Mutating a nanobody against a bacterial carboxymuconolactone decarboxylase family protein

Target sequence: MVPLPEPYRRFQEEYAQVWRAYDALGSAAHGAGPLDERSRALVKLGIAIGAQHEGAVHSHVRKALDAGVSKDEIRHAALLAVTTLGFPAMMAALTWVEDMLK

Starting nanobody sequence: EVQLVESGGGLVQPGGSLRLSCAASGFTFGDGDIIGWVRRAPGKGEELVARLLISSGSTSYADSVKGRFTISADISKNTAYLQMNSLRVEDTAVYYCARDSLYYDFYDGDFAYWGQGTLVTVSS

Predicted complex (target, then binder):
């Protein structure tokens, strides 16, 4: 169990209006189109992989599992990155994915 | 201000039941929201008891509570619940309501928001 890091908690308190606007934007984007929960979860995981943000990849693996995406599907999402991001970046993503699937 | 406020804790005998409530304010439960119940027993670490994906109703439970506890939500009341049946002494803990969202993607944590907790004591 990992709580939200202190800098993020402090941001929510000190810049509450900015945080609320960000949260509202996220909610609006999430519901703006016809993608189902599984599809949105996989797309978000792919974006996190593309951005090479380790923490976001960990988070979106967990969230993909919540949405019913299988472990093998999650691994496949990381593998798909290889022709766009290159082998080292794909391996980093796969490593981060495996951190959460073990 | 986003807040999660738990209630419904108390003293109960083994075999009894309690229903915990988690009233949300500052946001409305919706598509993409994940609600969890986490407990902390005396001298023990935190245990994720139950998770609920609001939109689909998909749930998961810790092995220690499967068949005895049920997580649910009432969107119209902006409140989540944990129905705890067949309570055991081992269920004694402070119970926290927690929230995350499918659209948050900037942190490595289990839940973005936490309540203050409600104490459940199971003893004879």

The site is mostly helical. The target offers a largely nonpolar stretch (M1 to P5, Y8, W19, Y22), a helix face running from D23 to H30, and a charged region including E37, R40, K44, R62, K63 and D66. The nanobody meets it mainly through its third binding loop, CDR3, with help from CDR1, CDR2 and the framework. Numbering is sequential along each chain, not by an antibody scheme.

All structures and all gains or losses in binding are computed predictions, unchecked by experiment. Each variant mutates the current lead, initially the starting nanobody, and is compared with it.

Q: What do D100Y and G109Y do in CDR3?

A: The variant is inferior by the score. Binder D100 forms a salt bridge with target K63, and the backbone of binder G109 hydrogen-bonds to target R62. The variant cannot be placed reliably, so lost charge pairing and crowding are only possible explanations.

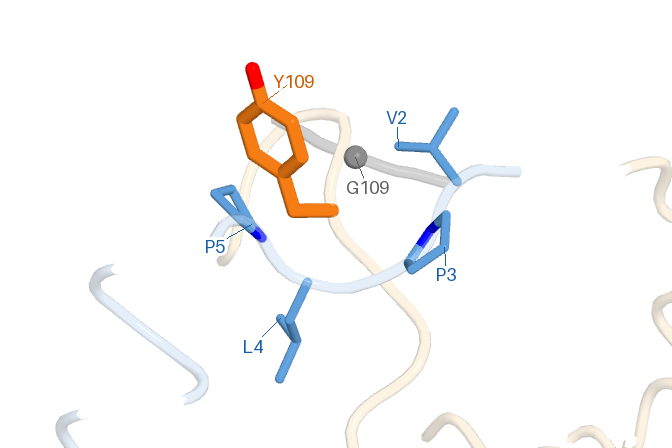
G109Y near target V2 to P5, with the old side chain gray, the new one orange and target residues blue. In every panel, a dashed line is a polar contact in that particular model; the text goes by what most predictions agree on, which may be fewer bonds.

Q: How does D105L in CDR3 fare?

A: By the score, it is inferior. The aspartate pairs with target K44 and rests against target H60. No dependable structure emerges for leucine, but it probably suits these polar neighbours poorly.

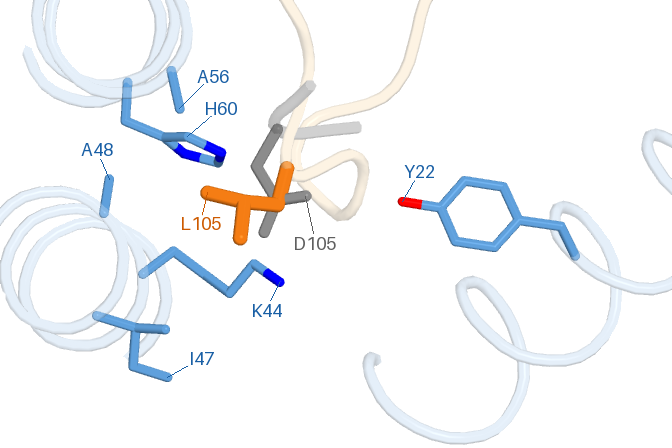
D105L with target Y22, K44, A56 and H60.

Q: What follows from L102Q with Y104F in CDR3?

A: The pair is far superior by the score and becomes the current lead. Leucine only packs against target H30 and K63, whereas glutamine hydrogen-bonds to target H30 and E37. Phenylalanine gives up tyrosine's bond to target D23, stays against target W19 and adds target Y22. Both plausibly suit their surroundings, but neither is tested alone.

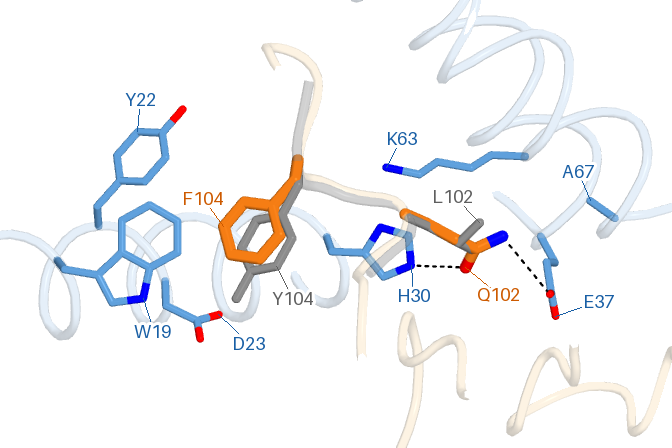
L102Q and Y104F with target W19, Y22, D23, H30 and E37.

Q: What about F104Y with Y107F in CDR3?

A: The score is about level, and the current lead stays. Binder Y104 regains its bond to target D23, while binder R99 and Y113 lose theirs, perhaps an even trade. The ring at binder 107 moves from target P5 and Y8 to target H58, S59, R62 and M100.

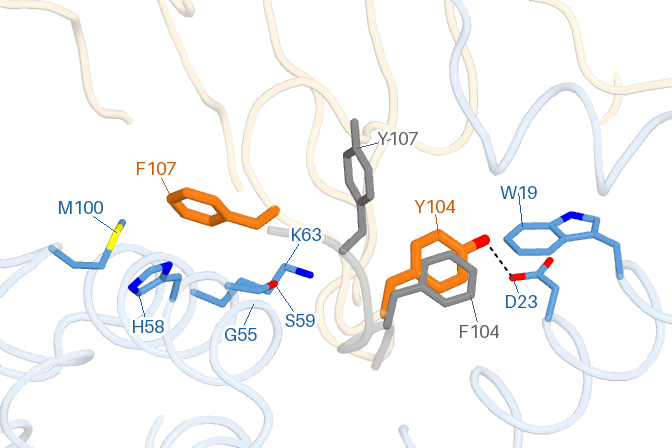
F104Y and Y107F with target W19, D23, H58 and S59.

Q: How do L53F in CDR2 and F106W and F111L in CDR3 perform?

A: They are far inferior by the score. Binder F53 trades target A67 for K63, binder W106 trades target Y22 for L4, and binder 111 only grazes the target either way. Binder Q102 also loses its bond to target H30. The larger rings may unsettle the fit, though blame cannot be assigned.

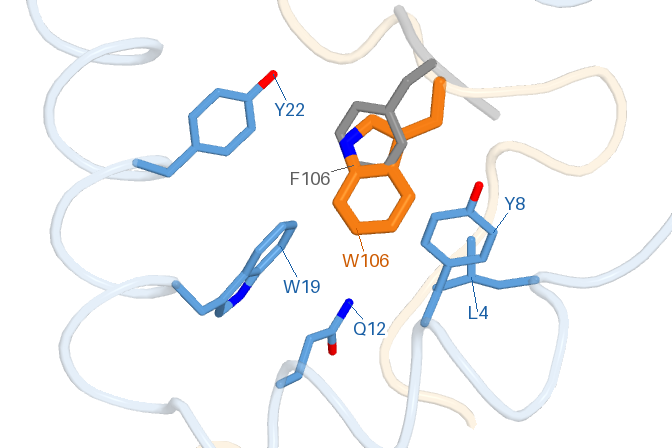
F106W with target L4, Y8, W19 and Y22.

Q: What happens with S55D in CDR2 plus Q102N?

A: By the score, this variant is far inferior. Asparagine, one carbon shorter than glutamine, loses the hydrogen bonds to target H30 and E37, suggesting that reach matters. Binder 55 exchanges its bond to target E37 for a salt bridge with target R40, while binder D31 loses its own bridge to that arginine.

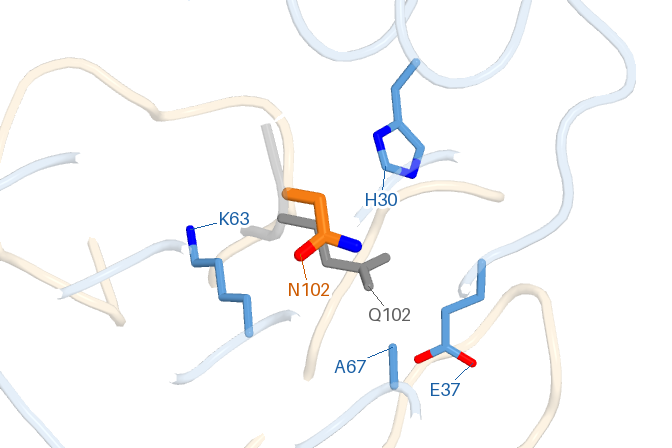
Q102N with target H30, E37, K63 and A67.

Q: What does S56F do in CDR2?

A: It leaves the score essentially unchanged and is not kept. Serine scarcely reaches the target, while phenylalanine lies against target E37 and A67. Losses elsewhere, including the bond from binder S55 to target E37, may offset that packing.

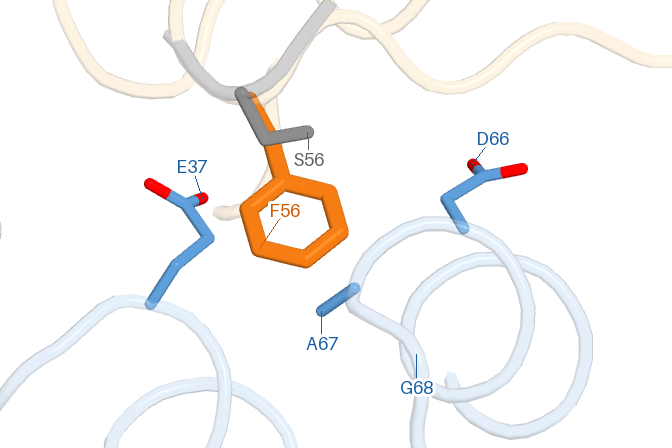
S56F with target E37, D66 and A67.

Q: How does S56Y fare with Y107W and D110N in CDR3?

A: The result is roughly a tie, so the current lead stands. The ring at binder 56 again meets target E37 and A67, and binder S55 again loses its bond. Binder W107 trades target P5 for G55, while binder 110, previously in faint contact, settles against target P5.

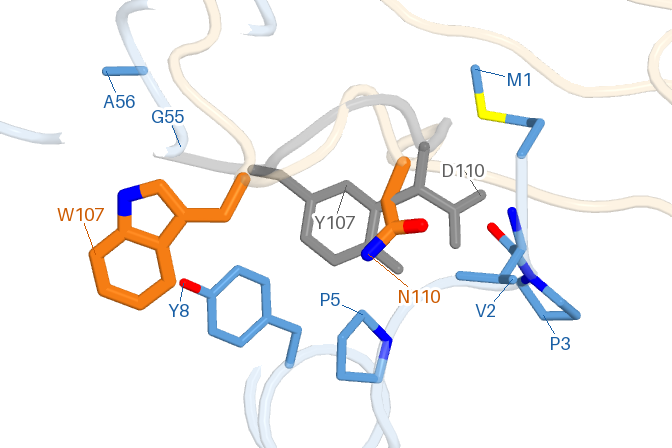
Y107W and D110N with target P3, P5, Y8 and G55.

Q: What is the effect of Y103T in CDR3?

A: It is far inferior by the score. Tyrosine lies along target D23, G26, S27 and H30 and hydrogen-bonds to that aspartate. Threonine covers only target G26 and H30, though its backbone bonds to target K44. Glycine leaves an open patch on a helix, which a broad ring probably fills better.

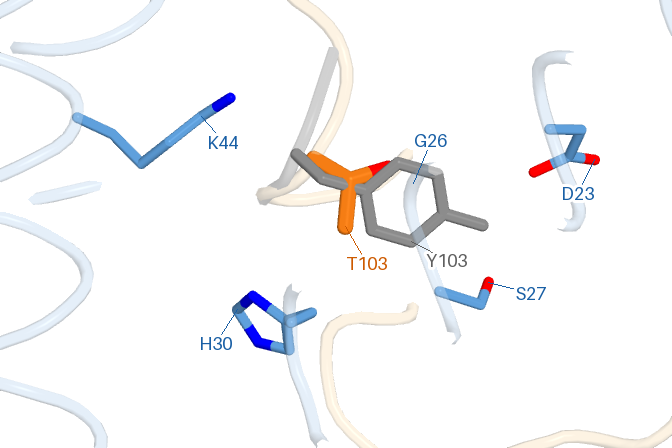
Y103T with target D23, G26, S27, H30 and K44.

Q: What comes of S56N and Y107F with A112P in CDR3?

A: Superior by the score, this variant becomes the current lead. Asparagine bonds to the backbone of target D66, which serine does not. Binder F107 leaves target P5 and Y8 and just brushes target G55. Proline keeps alanine's contacts with target Q12 and W19 and may stiffen the loop. The gain cannot be traced to one mutation.

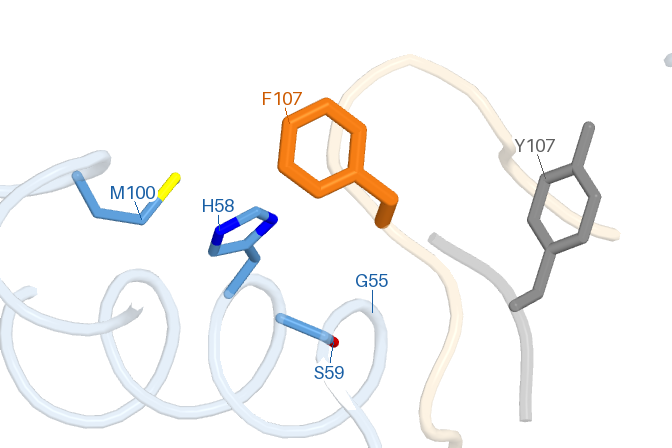
Y107F with target G55, H58, S59 and M100, the old binder overlaid on the new pose.

Q: How does R51E in CDR2 fare with Y103T?

A: The pair is inferior by the score. Arginine pairs with target D66 but sits near the positive target R62; glutamate reverses this, still leaving one attraction and one repulsion. Threonine again loses target D23 and S27, which could explain the decline by itself.

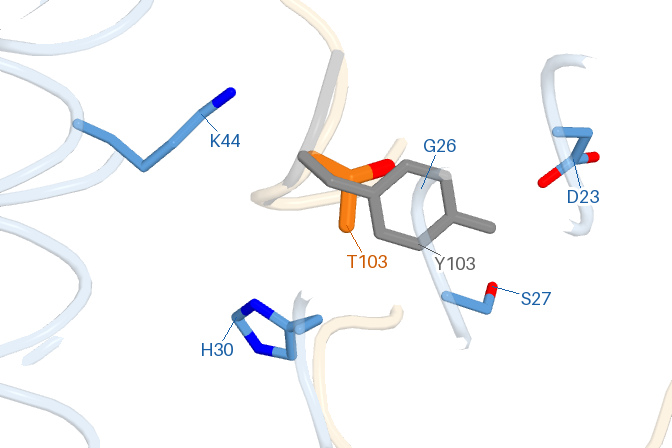
Y103T with target D23, G26, S27 and H30.

Q: What about R51V with F106L and Y113W in CDR3?

A: This set is inferior by the score. Valine loses the salt bridge to target D66, and binder N56 loses its bond there too. Binder L106 still touches target Y8 and W19, while binder W113 lacks tyrosine's hydrogen bonds to target W19 and D23. The lost polar contacts are a plausible cause.

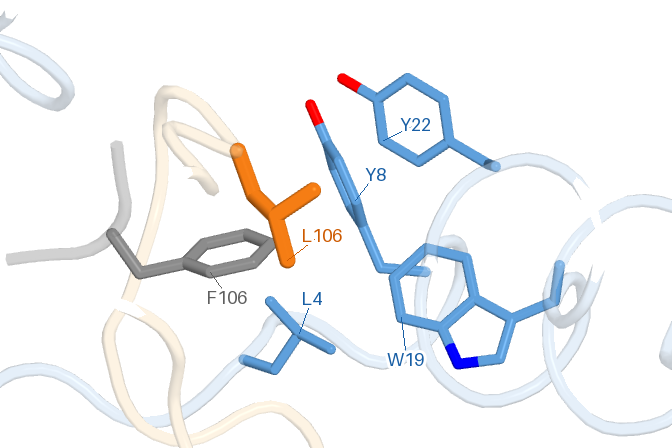
F106L with target L4, Y8, W19 and Y22, the old binder overlaid on the new pose.

Q: What do D100E, Y103L and P112V do together?

A: The score rates them far inferior. In the current lead, these positions hold target K63, the target helix around G26, and target Q12 and W19, respectively. The variant's placement is too uncertain to show which contacts survive.

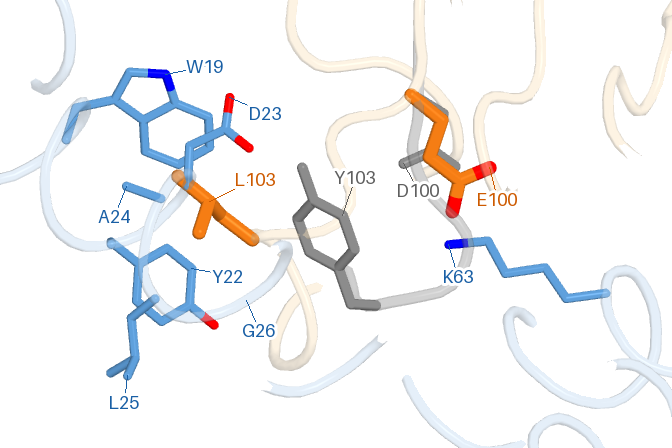
Y103L and D100E with target D23, G26 and K63, the variant overlaid on the earlier design's pose.

Q: How does S101V in CDR3 perform?

A: It is superior by the score and becomes the current lead. Both residues bond to target K63 through the backbone, so direct contacts do not explain the gain. Branched valine may shape the loop. Elsewhere, binder D31 gains a bond to target H30, while binder F104 and F106 each lose a backbone bond.

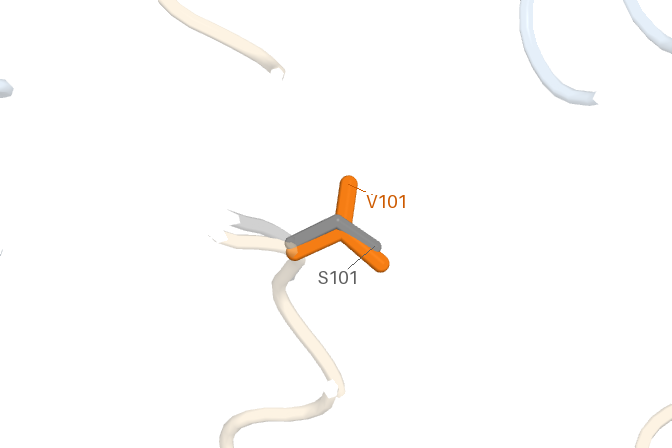
S101V, with no target residue close enough to be drawn.

Q: What follows from D100W with F106Y?

A: The variant is far inferior by the score. Tryptophan forfeits the salt bridge to target K63 and finds no stable partner. Binder F106 nestles against target L4, Y8 and W19, whereas tyrosine only skims target Y8 and S59. Either loss could account for the drop.

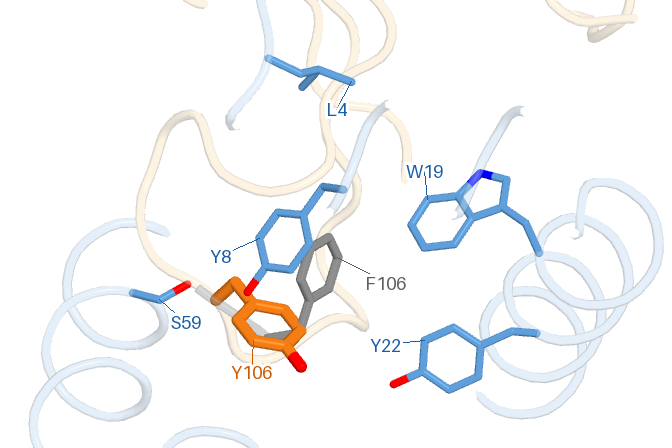
F106Y with target L4, Y8, W19 and S59.

Q: What happens with Q102I, D105Y and G109L?

A: Together they prove far inferior by the score. Isoleucine cannot make glutamine's bonds to target H30 and E37. Tyrosine leaves target H60 for G55 and S59, and leucine touches target P5 without glycine's backbone bond to target R62. Packing seems a poor substitute for these hydrogen bonds.

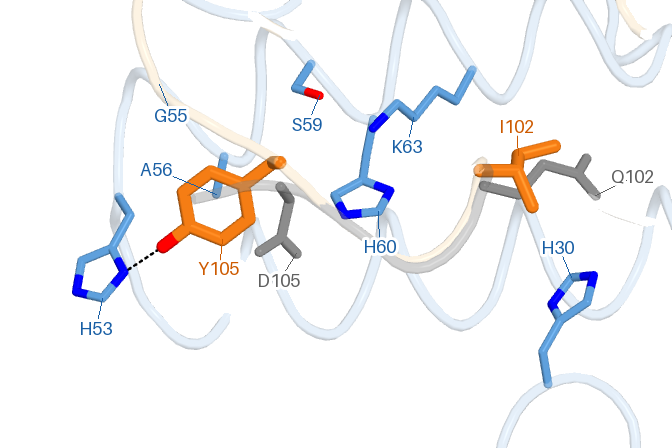
D105Y and Q102I with target H30, G55, S59, H60 and K63.

Q: How do V101S and F104L fare?

A: They are inferior by the score. Both positions keep their partners: target K63 for each backbone, and target W19, Y22 and D23 for binder 104. Undoing the favorable valine may be explanation enough, so leucine's own effect is unclear.

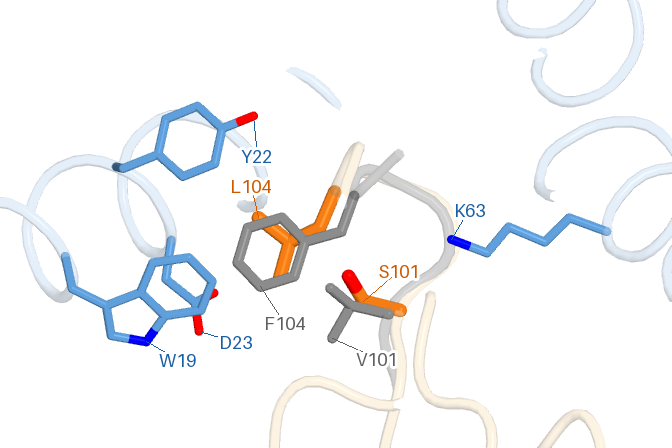
F104L and V101S with target W19, Y22, D23 and K63.

Q: What does Y103S do?

A: Serine is inferior by the score. It keeps target G26 and gains a backbone bond to target K44, but loses target D23, S27 and H30. Like threonine, it appears too small to cover this helix face.

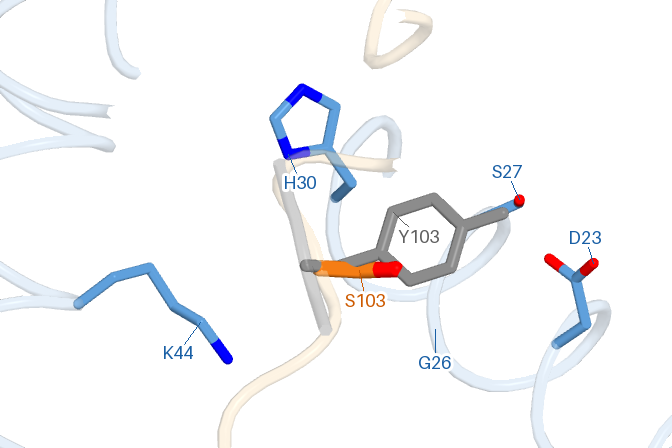
Y103S with target D23, G26, S27, H30 and K44.

Q: What comes of Q102E with F104Y?

A: By the score, the pair is far inferior. Glutamate loses glutamine's hydrogen bonds and puts a negative charge beside target E37. Tyrosine again bonds to target D23 as binder R99 and Y113 let go. Since F104Y appears earlier in a neutral variant, glutamate is the likelier cause.

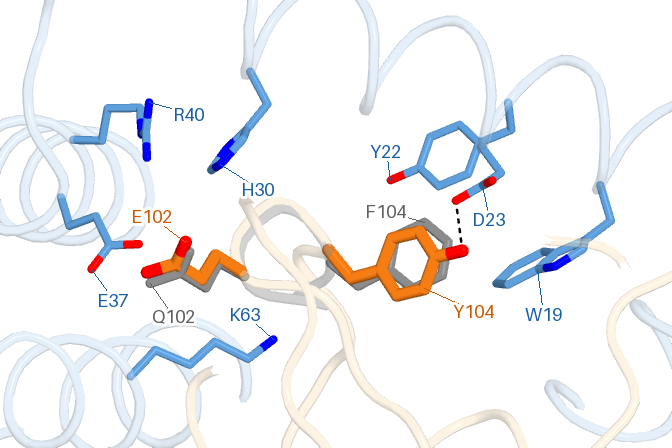
F104Y and Q102E with target W19, D23, H30 and E37.

The best design carries S56N, S101V, L102Q, Y104F, Y107F and A112P. It is far superior to the start by the score, and its interface is predicted with confidence.

Final sequence: EVQLVESGGGLVQPGGSLRLSCAASGFTFGDGDIIGWVRRAPGKGEELVARLLISNGSTSYADSVKGRFTISADISKNTAYLQMNSLRVEDTAVYYCARDVQYFDFFDGDFPYWGQGTLVTVSS

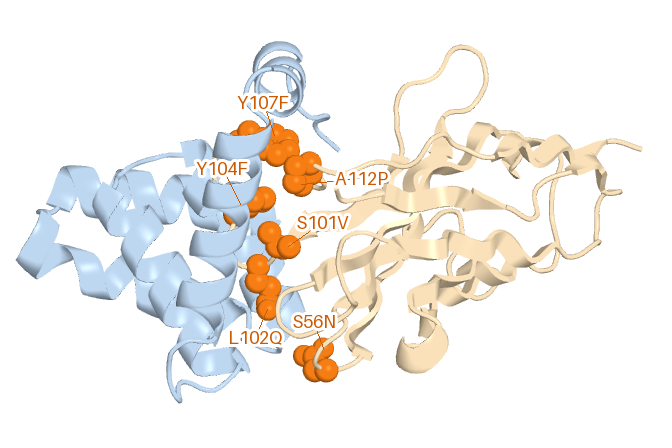
The final complex, with the target pale blue, the binder pale orange and the mutated side chains as orange spheres.

The predictions favor a CDR3 that combines aromatic packing with well-placed polar groups. The clearest evidence, from single mutations, supports binder Y103 across the target helix at G26, binder D105 near target K44 and H60, and valine over serine at binder 101. Combined mutations suggest a long neutral amide at binder 102 for target H30 and E37, and phenylalanines at binder 104 and 106 around target W19, though tyrosine may serve at 104. They also favor keeping binder D100 and R51 opposite target K63 and D66, along with binder G109 and Y113.

Binder 56 and 107 appear tolerant, but extra aromatic bulk there brings no predicted gain. The predictions argue against shrinking binder 103, shortening or negatively charging binder 102, and replacing the aspartates at binder 100 and 105 with bulky hydrophobic side chains.